The target is a protein chain annotated as thymidylate synthase from Lactobacillaceae, possibly a single domain of it. The binder is a nanobody, a small single-domain antibody that reaches its target mainly through three loops, CDR1, CDR2 and CDR3.

Target sequence: MEQNDAQKTPISFKGYRIKKLEYGLDVKVSKSDIEIQYGVSKDKKLGQVTITVNFNDESKNSHGILVVTGQFDLEDNLTEDQLHIFLGQNGAAILYPYVRSILSMITALDDNRVKILPTLNFVNLAKNNKIKREQ

Starting nanobody sequence: QVQLQESGGGLVQAGGSLRLSCAASGRTDSLFAMGWFRQAPGKEREFVAAIYLSGSSTNYADSVKGRFTISRDNAKNTVYLQMNSLKPEDTAVYYCAASNLLNVRSNQNYWGQGTQVTVSS

This is the structural model for those sequences.
């Protein structure tokens, strides 16, 4: 019997980068939403998850766009279903707290206009096609 | 550290066809996407087409849909742009681009030197 560590995951988080940050009184954001995409490199050894936050706080007149990308190393031979679960669903769940923290820090600097991103159920998001595979 | 070499540009009459090639070398295995941009004199560089290297997904600018086809040969690390039904407004320098990032924008791409396409009426 092969001994598997049931807690071992086939992805390894390698960090994140802010891809885009736009914030201020004149930033035009029509609606608040969170978009999540993922994809893999040509050799399928690297994965990326990108979370795009559009936020519009009407009560504080605070608007912005934050795009954060997370890098992951992947085990060999993951199927598309496994990629959707381990990279899309689980990778997004790993990246999202950083996105929340970034947004909160930025908005906290703007005269007590702190915004905290909501709790998300990534299992339900994945099941409902809210986590998009880059085709 | 990726190097891109375009070829296949030239002069063609309106309604004609050209096929551009872009060969990639260096650390190509970590790339996510390759594609084509173009720049006409006095205009900003604009997106033409992209292909994701780990799947079959392609994306095209509206102005070229149905006329241009992007494809790849992973064994040769090469992408192609088949340009059919060419119009004078397609005249531009065509640049190959490659990216280590999902959802590529121009400021994150590796770039080739460009190849001139001229469509005469």
């Amino acid at each position: 019997m092969e001994q598997n560590d049931a807690q071992k995951t086939p992805i390894s988080f390698k960090g994140y980068r802010i891809k885009k940050l736009e914030y201020g009184l004149d930033v035009k954001v029509s609606k608040s939403d969170i978009e999540i995409q993922y994809g893999v490199s040509k050799d399928k050894k690297l994965g990326q998850v990108t979370i795009t936050v559009n936020f519009n706080d009407e009560s504080k007149n605070s608007h912005g766009i934050l795009v954060v990308t997370g890098q992951f190393d992947l085990e060999d031979n993951l199927t598309e279903d496994q990629l959707h679960i381990f990279l899309g669903q689980n990778g997004a769940a790993i990246l999202y707290p950083y996105v929340r923290s970034i947004l909160s820090m930025i908005t906290a600097l703007d005269d007590n206009r702190v915004k905290i991103l909501p709790t998300l159920n990534f299992v339900n998001l994945a099941k409902n096609n809210k986590i998009k595979r880059e085709q | 550290q990726v190097q891109l070499q375009e070829s296949g540009g030239g002069l063609v009459q309106a309604g004609g066809s050209l096929r551009l090639s872009c060969a990639a070398s260096g650390r190509t295995d970590s790339l996510f996407a390759m594609g084509w941009f173009r720049q006409a004199p006095g205009k900003e560089r604009e997106f033409v087409a992209a292909i994701y290297l780990s799947g079959s997904s392609t994306n095209y600018a509206d102005s070229v849909k149905g006329r241009f086809t992007i494809s790849r040969d992973n064994a040769k690390n090469t992408v192609y742009l088949q340009m059919n039904s060419l119009k004078p407004e397609d005249t531009a320098v065509y640049y190959c681009a490659a990216s280590n990032l999902l959802n590529v924008r121009s400021n994150q791409n590796y770039w080739g030197q460009g190849t001139q396409v001229t469509v005469s009426s």

Residues are numbered sequentially along each chain. The target site combines strand residues (K19, Q37 to V40, L46 to Q48) with a loop, S41 to K44, that carries two lysines and an aspartate, and with the chain end, R133 to Q135. It therefore offers a greasy patch around V40 and L46, positive charge, and polar groups. In the starting design, binder F32 covers the patch, L102 lies along the Q37 to G39 strand, and Y52 and S57 meet the chain end.

Structures and binding outcomes here are all computed predictions, not laboratory findings. Each trial is compared with the template, the best design so far.

Q: I'm planning to introduce S30→D + L101→Q, one substitution in CDR1 and one in CDR3. What happens to binding?

A: Predicted binding increases, and this variant becomes the template. Binder S30 only grazes target S41 and L46, while D30 rests firmly against L46. L101 lightly meets target Q48; Q101 lightly meets both K19 and Q48. Binder T28 also gains a hydrogen bond to target K42. A polar glutamine probably suits the K19 and Q48 surroundings better than leucine does, though the two substitutions are not separated.

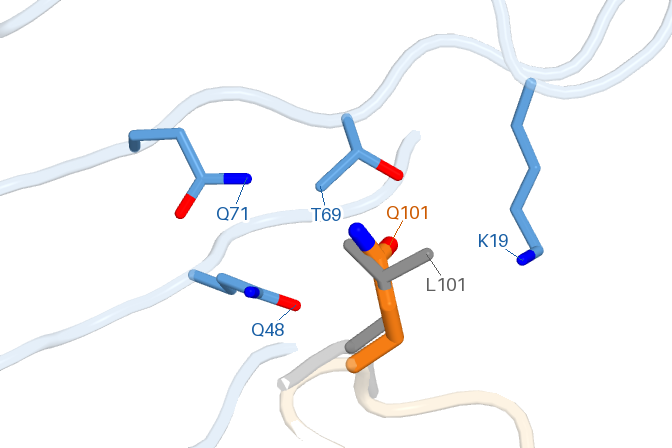
Close-up of L101→Q, with the old side chain gray, the new one orange, and target residues K19, Q48, T69 and Q71 blue. Each close-up shows one of several predicted models, with close polar atoms joined by dashes; the text goes by what most predictions agree on, which may be fewer bonds.

Q: I wonder if you could help me understand the effect of N100→Q + Q101→S + N103→Y, all in CDR3, on how well the binder recognises the target.

A: Predicted recognition suffers badly, so the template stands. There, the backbone of binder N100 hydrogen-bonds to target Q48, Q101 touches K19 and Q48, and N103 brushes K19. The model finds no dependable placement for the variant, so its new contacts cannot be read. The bulky aromatic Y103 may crowd this stretch, but three changes arrive together and none can be singled out.

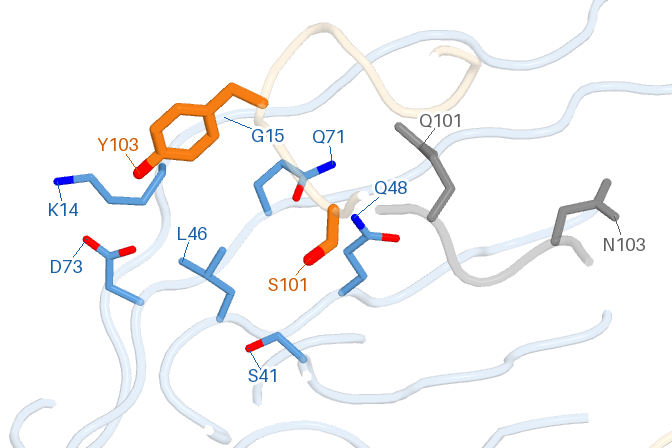
Close-up of N103→Y and Q101→S, laid onto the earlier design's pose, with target residues K14, G15, S41, L46, Q48, Q71 and D73.

Q: Indicate whether S54→V + N103→Q, in CDR2 and CDR3, raises, lowers, or preserves binding to the target.

A: It lowers predicted binding by a large margin; the template is kept. Binder S54 hydrogen-bonds to the backbone of target V40 and to R133, and sits against V40 and K44. N103 touches K19 only lightly. Valine cannot make the side-chain hydrogen bonds that serine makes, a likely cost. The variant's own pose is too uncertain to show more, and the share due to N103→Q is unknown.

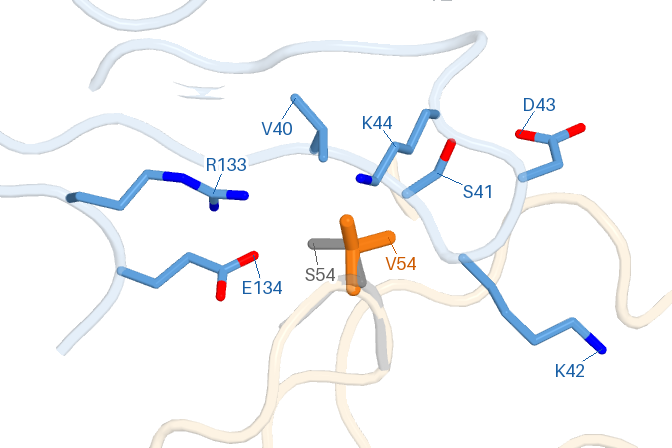
Close-up of S54→V, laid onto the earlier design's pose, with target residues V40, S41, K42, D43, K44, R133 and E134.

Q: I'm planning to introduce S54→Y + L102→A, in CDR2 and CDR3. What happens to binding?

A: Predicted binding decreases sharply, and the template does not change. Binder S54 has the bonds to target V40 and R133 just described. L102 lies against Y38, G39, Q48 and E134, and its backbone bonds to Q48. Alanine leaves much less side chain to cover that strand, which plausibly hurts, while tyrosine puts a large ring where a small residue sat. The model gives no trustworthy pose to weigh one against the other.

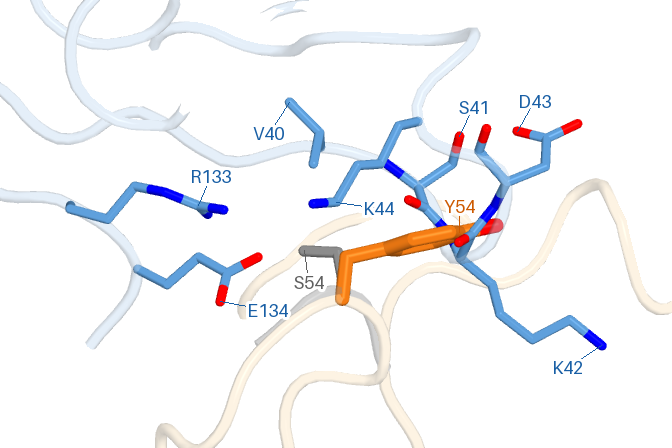
Close-up of S54→Y, laid onto the earlier design's pose, with target residues V40, S41, K42, D43, K44, R133 and E134.

Q: I wonder if you could help me understand the effect of D29→P + T58→M, in CDR1 and CDR2, on how well the binder recognises the target.

A: Recognition is predicted to suffer, plainly though not drastically, and the template remains. Binder D29 forms a salt bridge with target K42 and a backbone-to-backbone hydrogen bond with D43. P29 keeps the backbone bond and the packing on D43 but has no charge to offer K42. T58 loses its light touch on Q135 as methionine, and T28 loses its hydrogen bond to K42. The missing salt bridge is a likely part of the cost.

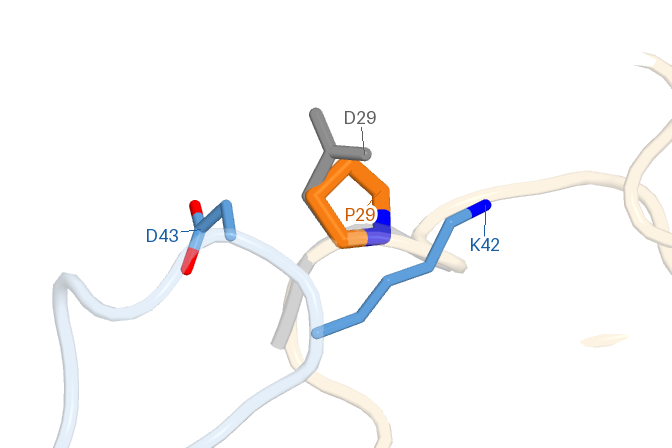
Close-up of D29→P, with target residues K42 and D43.

Q: Indicate whether S54→G + L102→I, in CDR2 and CDR3, raises, lowers, or preserves binding to the target.

A: It raises predicted binding, and the variant becomes the template. G54 gives up serine's contacts with target V40 and K44, yet its backbone now hydrogen-bonds to R133. I102 stays against Y38, G39 and E134, adds Q37, no longer packs on Q48, and keeps its backbone bond to Q48. Isoleucine probably works because it remains a greasy side chain of similar size. Which substitution brings the gain is not resolved.

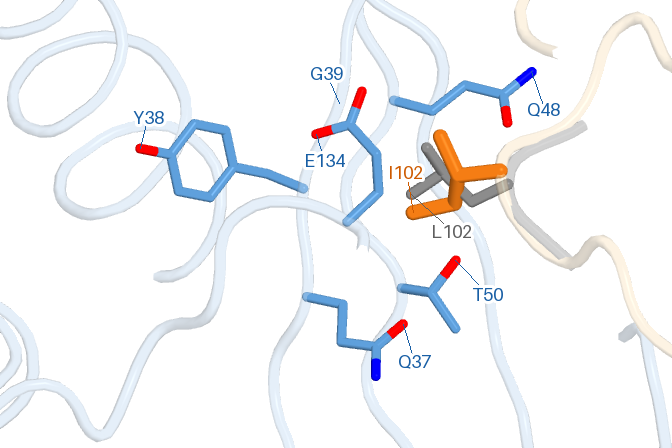
Close-up of L102→I, with target residues Q37, Y38, G39, Q48, T50 and E134.

Q: I'm planning to introduce A33→E + N107→G, in CDR1 and CDR3. What happens to binding?

A: Predicted binding decreases strongly; the template holds. Neither A33 nor N107 has a steady contact with the target in the template, so lost contacts do not explain the result. Glutamate is larger than alanine and charged, and may disturb the binder itself, but without a reliable pose that is only a possibility.

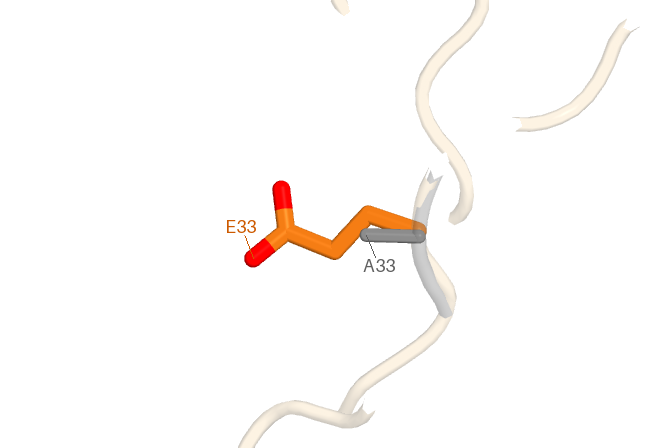
Close-up of A33→E, laid onto the earlier design's pose, with no target residue close enough to be drawn.

Q: I wonder if you could help me understand the effect of G54→F + N59→S + Q101→E, two in CDR2 and one in CDR3, on how well the binder recognises the target.

A: Predicted recognition suffers heavily, and the template is retained. Binder G54 bonds to target R133 through its backbone, N59 hydrogen-bonds to the backbone of Q135 and packs on it, and Q101 hydrogen-bonds to K19. The variant's placement is unreliable. A bulky phenylalanine in place of glycine is a plausible source of trouble, but the other two substitutions could contribute.

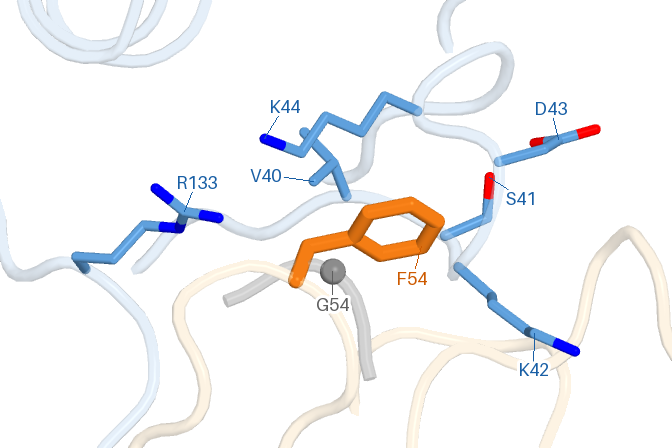
Close-up of G54→F, laid onto the earlier design's pose, with target residues V40, S41, K42, D43, K44 and R133.

Q: Indicate whether Y52→S + N100→R, in CDR2 and CDR3, raises, lowers, or preserves binding to the target.

A: It lowers predicted binding greatly, leaving the template as it was. Binder Y52 packs on target E134 and Q135, and the backbone of N100 bonds to Q48. Serine is much smaller than tyrosine, and arginine is larger than asparagine and positively charged. Either change could matter; with no settled pose, the contacts cannot say which does.

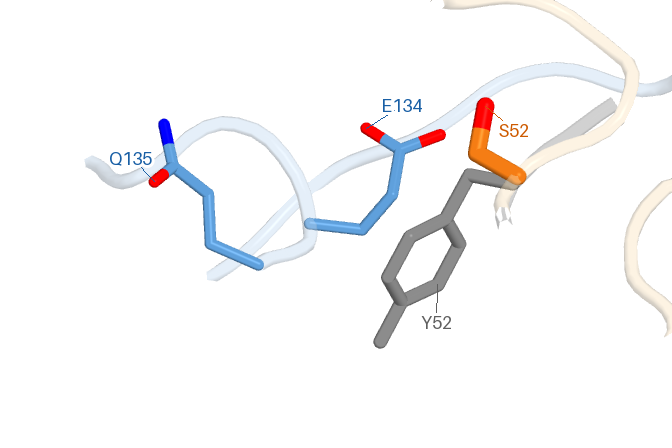
Close-up of Y52→S, laid onto the earlier design's pose, with target residues E134 and Q135.

Q: I'm planning to introduce D29→E + D30→E + F32→K, all in CDR1. What happens to binding?

A: Predicted binding decreases by a wide margin, and the template stays. F32 covers target G39, V40, S41, L46, G47 and Q48, D29 bonds to D43 through its backbone, and D30 packs on L46. Lysine replaces an aromatic ring with a flexible charged chain, a poor match for the greasy part of this patch and a likely cause. The pose is not dependable, and the two glutamates come along with it.

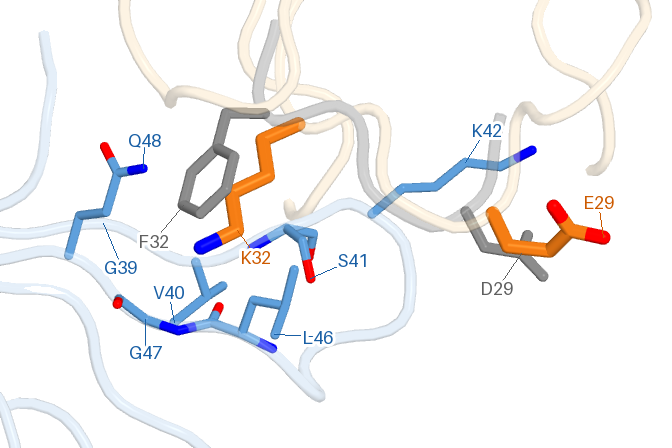
Close-up of F32→K and D29→E, laid onto the earlier design's pose, with target residues G39, V40, S41, K42, L46, G47 and Q48.

Q: I wonder if you could help me understand the effect of D30→N + F32→Y + Y52→M, two in CDR1 and one in CDR2, on how well the binder recognises the target.

A: Predicted recognition suffers, so the template is not replaced. Y32 keeps every contact of F32 and adds a hydrogen bond to the backbone of target G47. N30 still packs on L46 and no longer sets a negative charge near D43. M52, however, only skims E134 and Q135, where Y52 packs on both. That weaker contact is the one visible loss and may be the cost, though the trial does not isolate it.

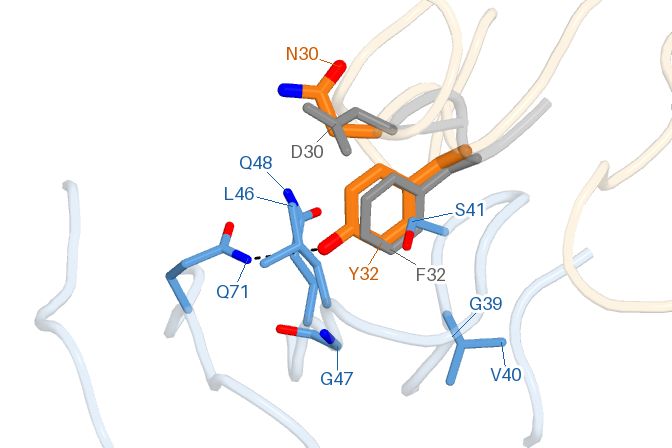
Close-up of F32→Y and D30→N, with target residues G39, V40, S41, L46, G47, Q48 and Q71.

Q: Indicate whether D30→R + N59→T, in CDR1 and CDR2, raises, lowers, or preserves binding to the target.

A: It preserves predicted binding, roughly, and the template is not updated. R30 turns a like-charge encounter with target D43 into a salt bridge and still packs on L46. T59 loses the hydrogen bond that N59 makes to the backbone of Q135 and keeps only a faint touch. The gain and the loss may offset each other.

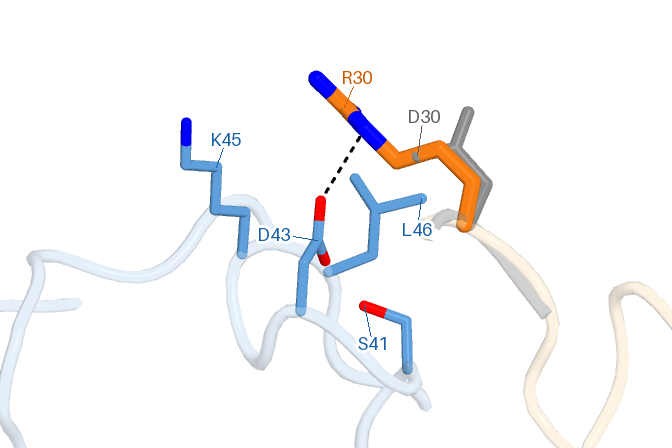
Close-up of D30→R, with target residues S41, D43, K45 and L46.

Q: I'm planning to introduce Y52→S + S57→P + S106→R, two in CDR2 and one in CDR3. What happens to binding?

A: Predicted binding increases, and this variant takes over as the template. S52 keeps its packing on target Q135 but gives up E134. P57 loses serine's hydrogen bond to the backbone of E134 and instead packs on R133, E134 and Q135. Binder A50 and N103 gain contacts with Q135, and N74 gains one with K42. R106, like S106, has no steady contact. The broader contact with the chain end probably helps, but the credit is shared.

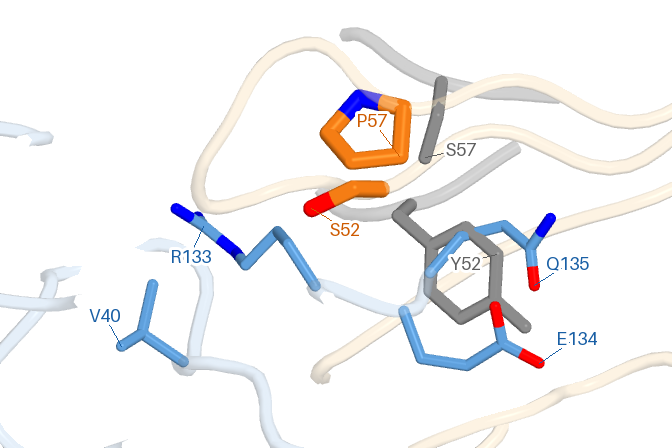
Close-up of S57→P and Y52→S, with target residues V40, R133, E134 and Q135.

Q: I wonder if you could help me understand the effect of D29→S + L53→F + I102→M, one in each CDR, on how well the binder recognises the target.

A: Predicted recognition suffers severely, and the template is unchanged. S29 keeps its backbone bond to target D43 but loses the salt bridge with K42. F53 packs on K42 as L53 does. M102 holds most of the strand contacts, trading G39 for Q48. Packing of A50 and S52 on Q135, and of P57 on R133, disappears. Losing the charge pair probably hurts, but these changes do not fully explain so large a drop.

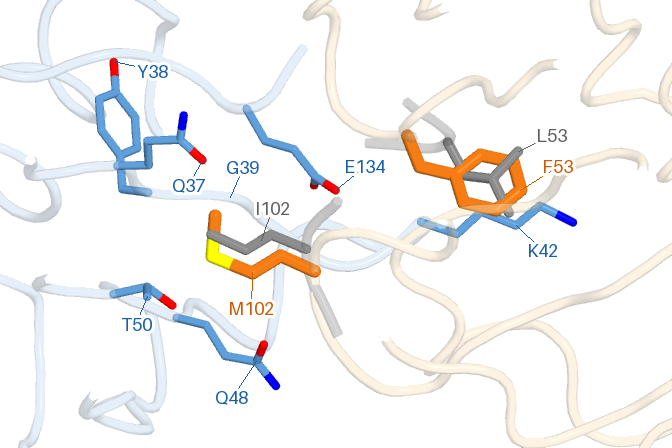
Close-up of I102→M and L53→F, with target residues Q37, Y38, G39, K42, Q48, T50 and E134.

Q: Indicate whether T28→I + R106→K, in CDR1 and CDR3, raises, lowers, or preserves binding to the target.

A: It approximately preserves predicted binding, and the template carries on. I28 loses the hydrogen bond to target K42 and keeps a faint touch. Position 106 has no steady contact with either arginine or lysine. The T28 bond is perhaps worth little by itself, since K42 has several other binder partners.

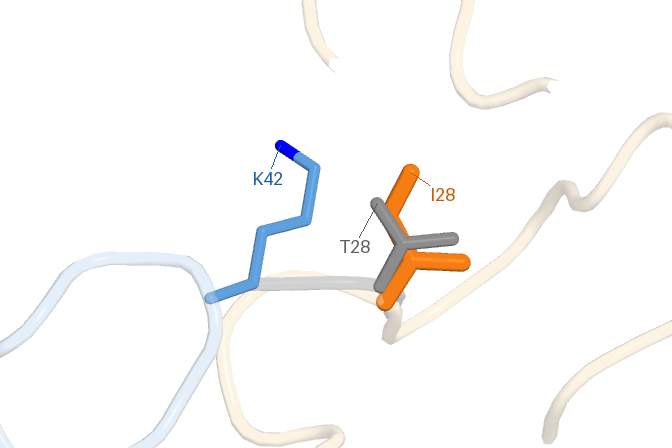
Close-up of T28→I, with target residue K42.

Q: I'm planning to introduce A33→S + I102→T, in CDR1 and CDR3. What happens to binding?

A: Predicted binding stays put, more or less, so the template is kept. S33 touches target Q135 more lightly than A33 does. T102 gives up packing on Q37, Y38 and E134 but packs on Q48 and hydrogen-bonds to Q48 and E134, while its backbone bond to Q48 survives. New polar contacts may make up for the lost greasy ones.

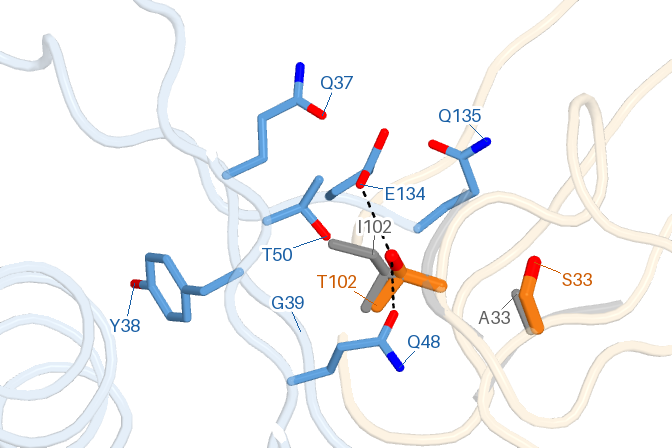
Close-up of I102→T and A33→S, with target residues Q37, Y38, G39, Q48, T50, E134 and Q135.

The best design overall is the template that came from Y52→S + S57→P + S106→R. It is predicted to bind far better than the starting design, with moderate confidence in its modelled interface.

Final nanobody sequence: QVQLQESGGGLVQAGGSLRLSCAASGRTDDLFAMGWFRQAPGKEREFVAAISLGGSPTNYADSVKGRFTISRDNAKNTVYLQMNSLKPEDTAVYYCAASNQINVRRNQNYWGQGTQVTVSS

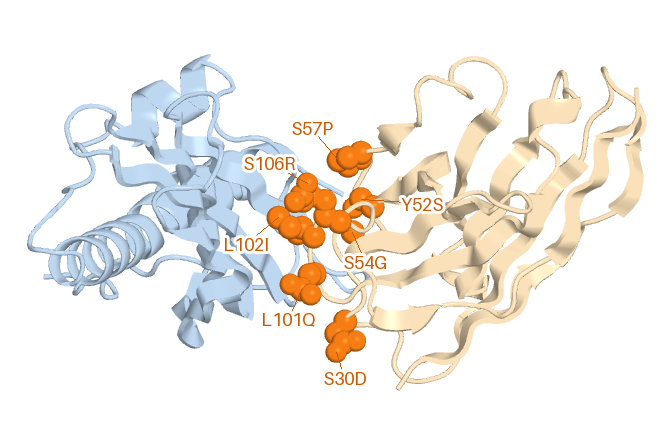
The whole final complex, with the target pale blue, the binder pale orange, and the side chains that differ from the start shown as orange spheres.

What does this target want from a binder? The predictions favor an aromatic residue at binder position 32, over target G39 to S41 and L46 to Q48. Phenylalanine serves throughout; tyrosine keeps its contacts, and lysine appears only in a variant that fares far worse. They favor aspartate at 29, facing K42: proline, glutamate and serine all occur in weaker variants, always with companions. Position 102 wants a side chain that reaches the Q37 to G39 strand or bonds beside it. Isoleucine does well and threonine holds level, while the alanine and methionine variants fall far behind.

At 54, glycine is the safest choice, since valine, tyrosine and phenylalanine all sit in much weaker designs. Around the chain end, proline at 57 with serine at 52 looks favorable as a pair. In CDR3, asparagine at 100 and 103 and glutamine at 101 are best left alone, as the other replacements tried after glutamine entered at 101 all come in far weaker variants. Position 30 is more forgiving: arginine roughly holds level alongside another change. Avoid glutamate at 33, where serine is tolerated. Because substitutions came in groups, these are leanings rather than proofs.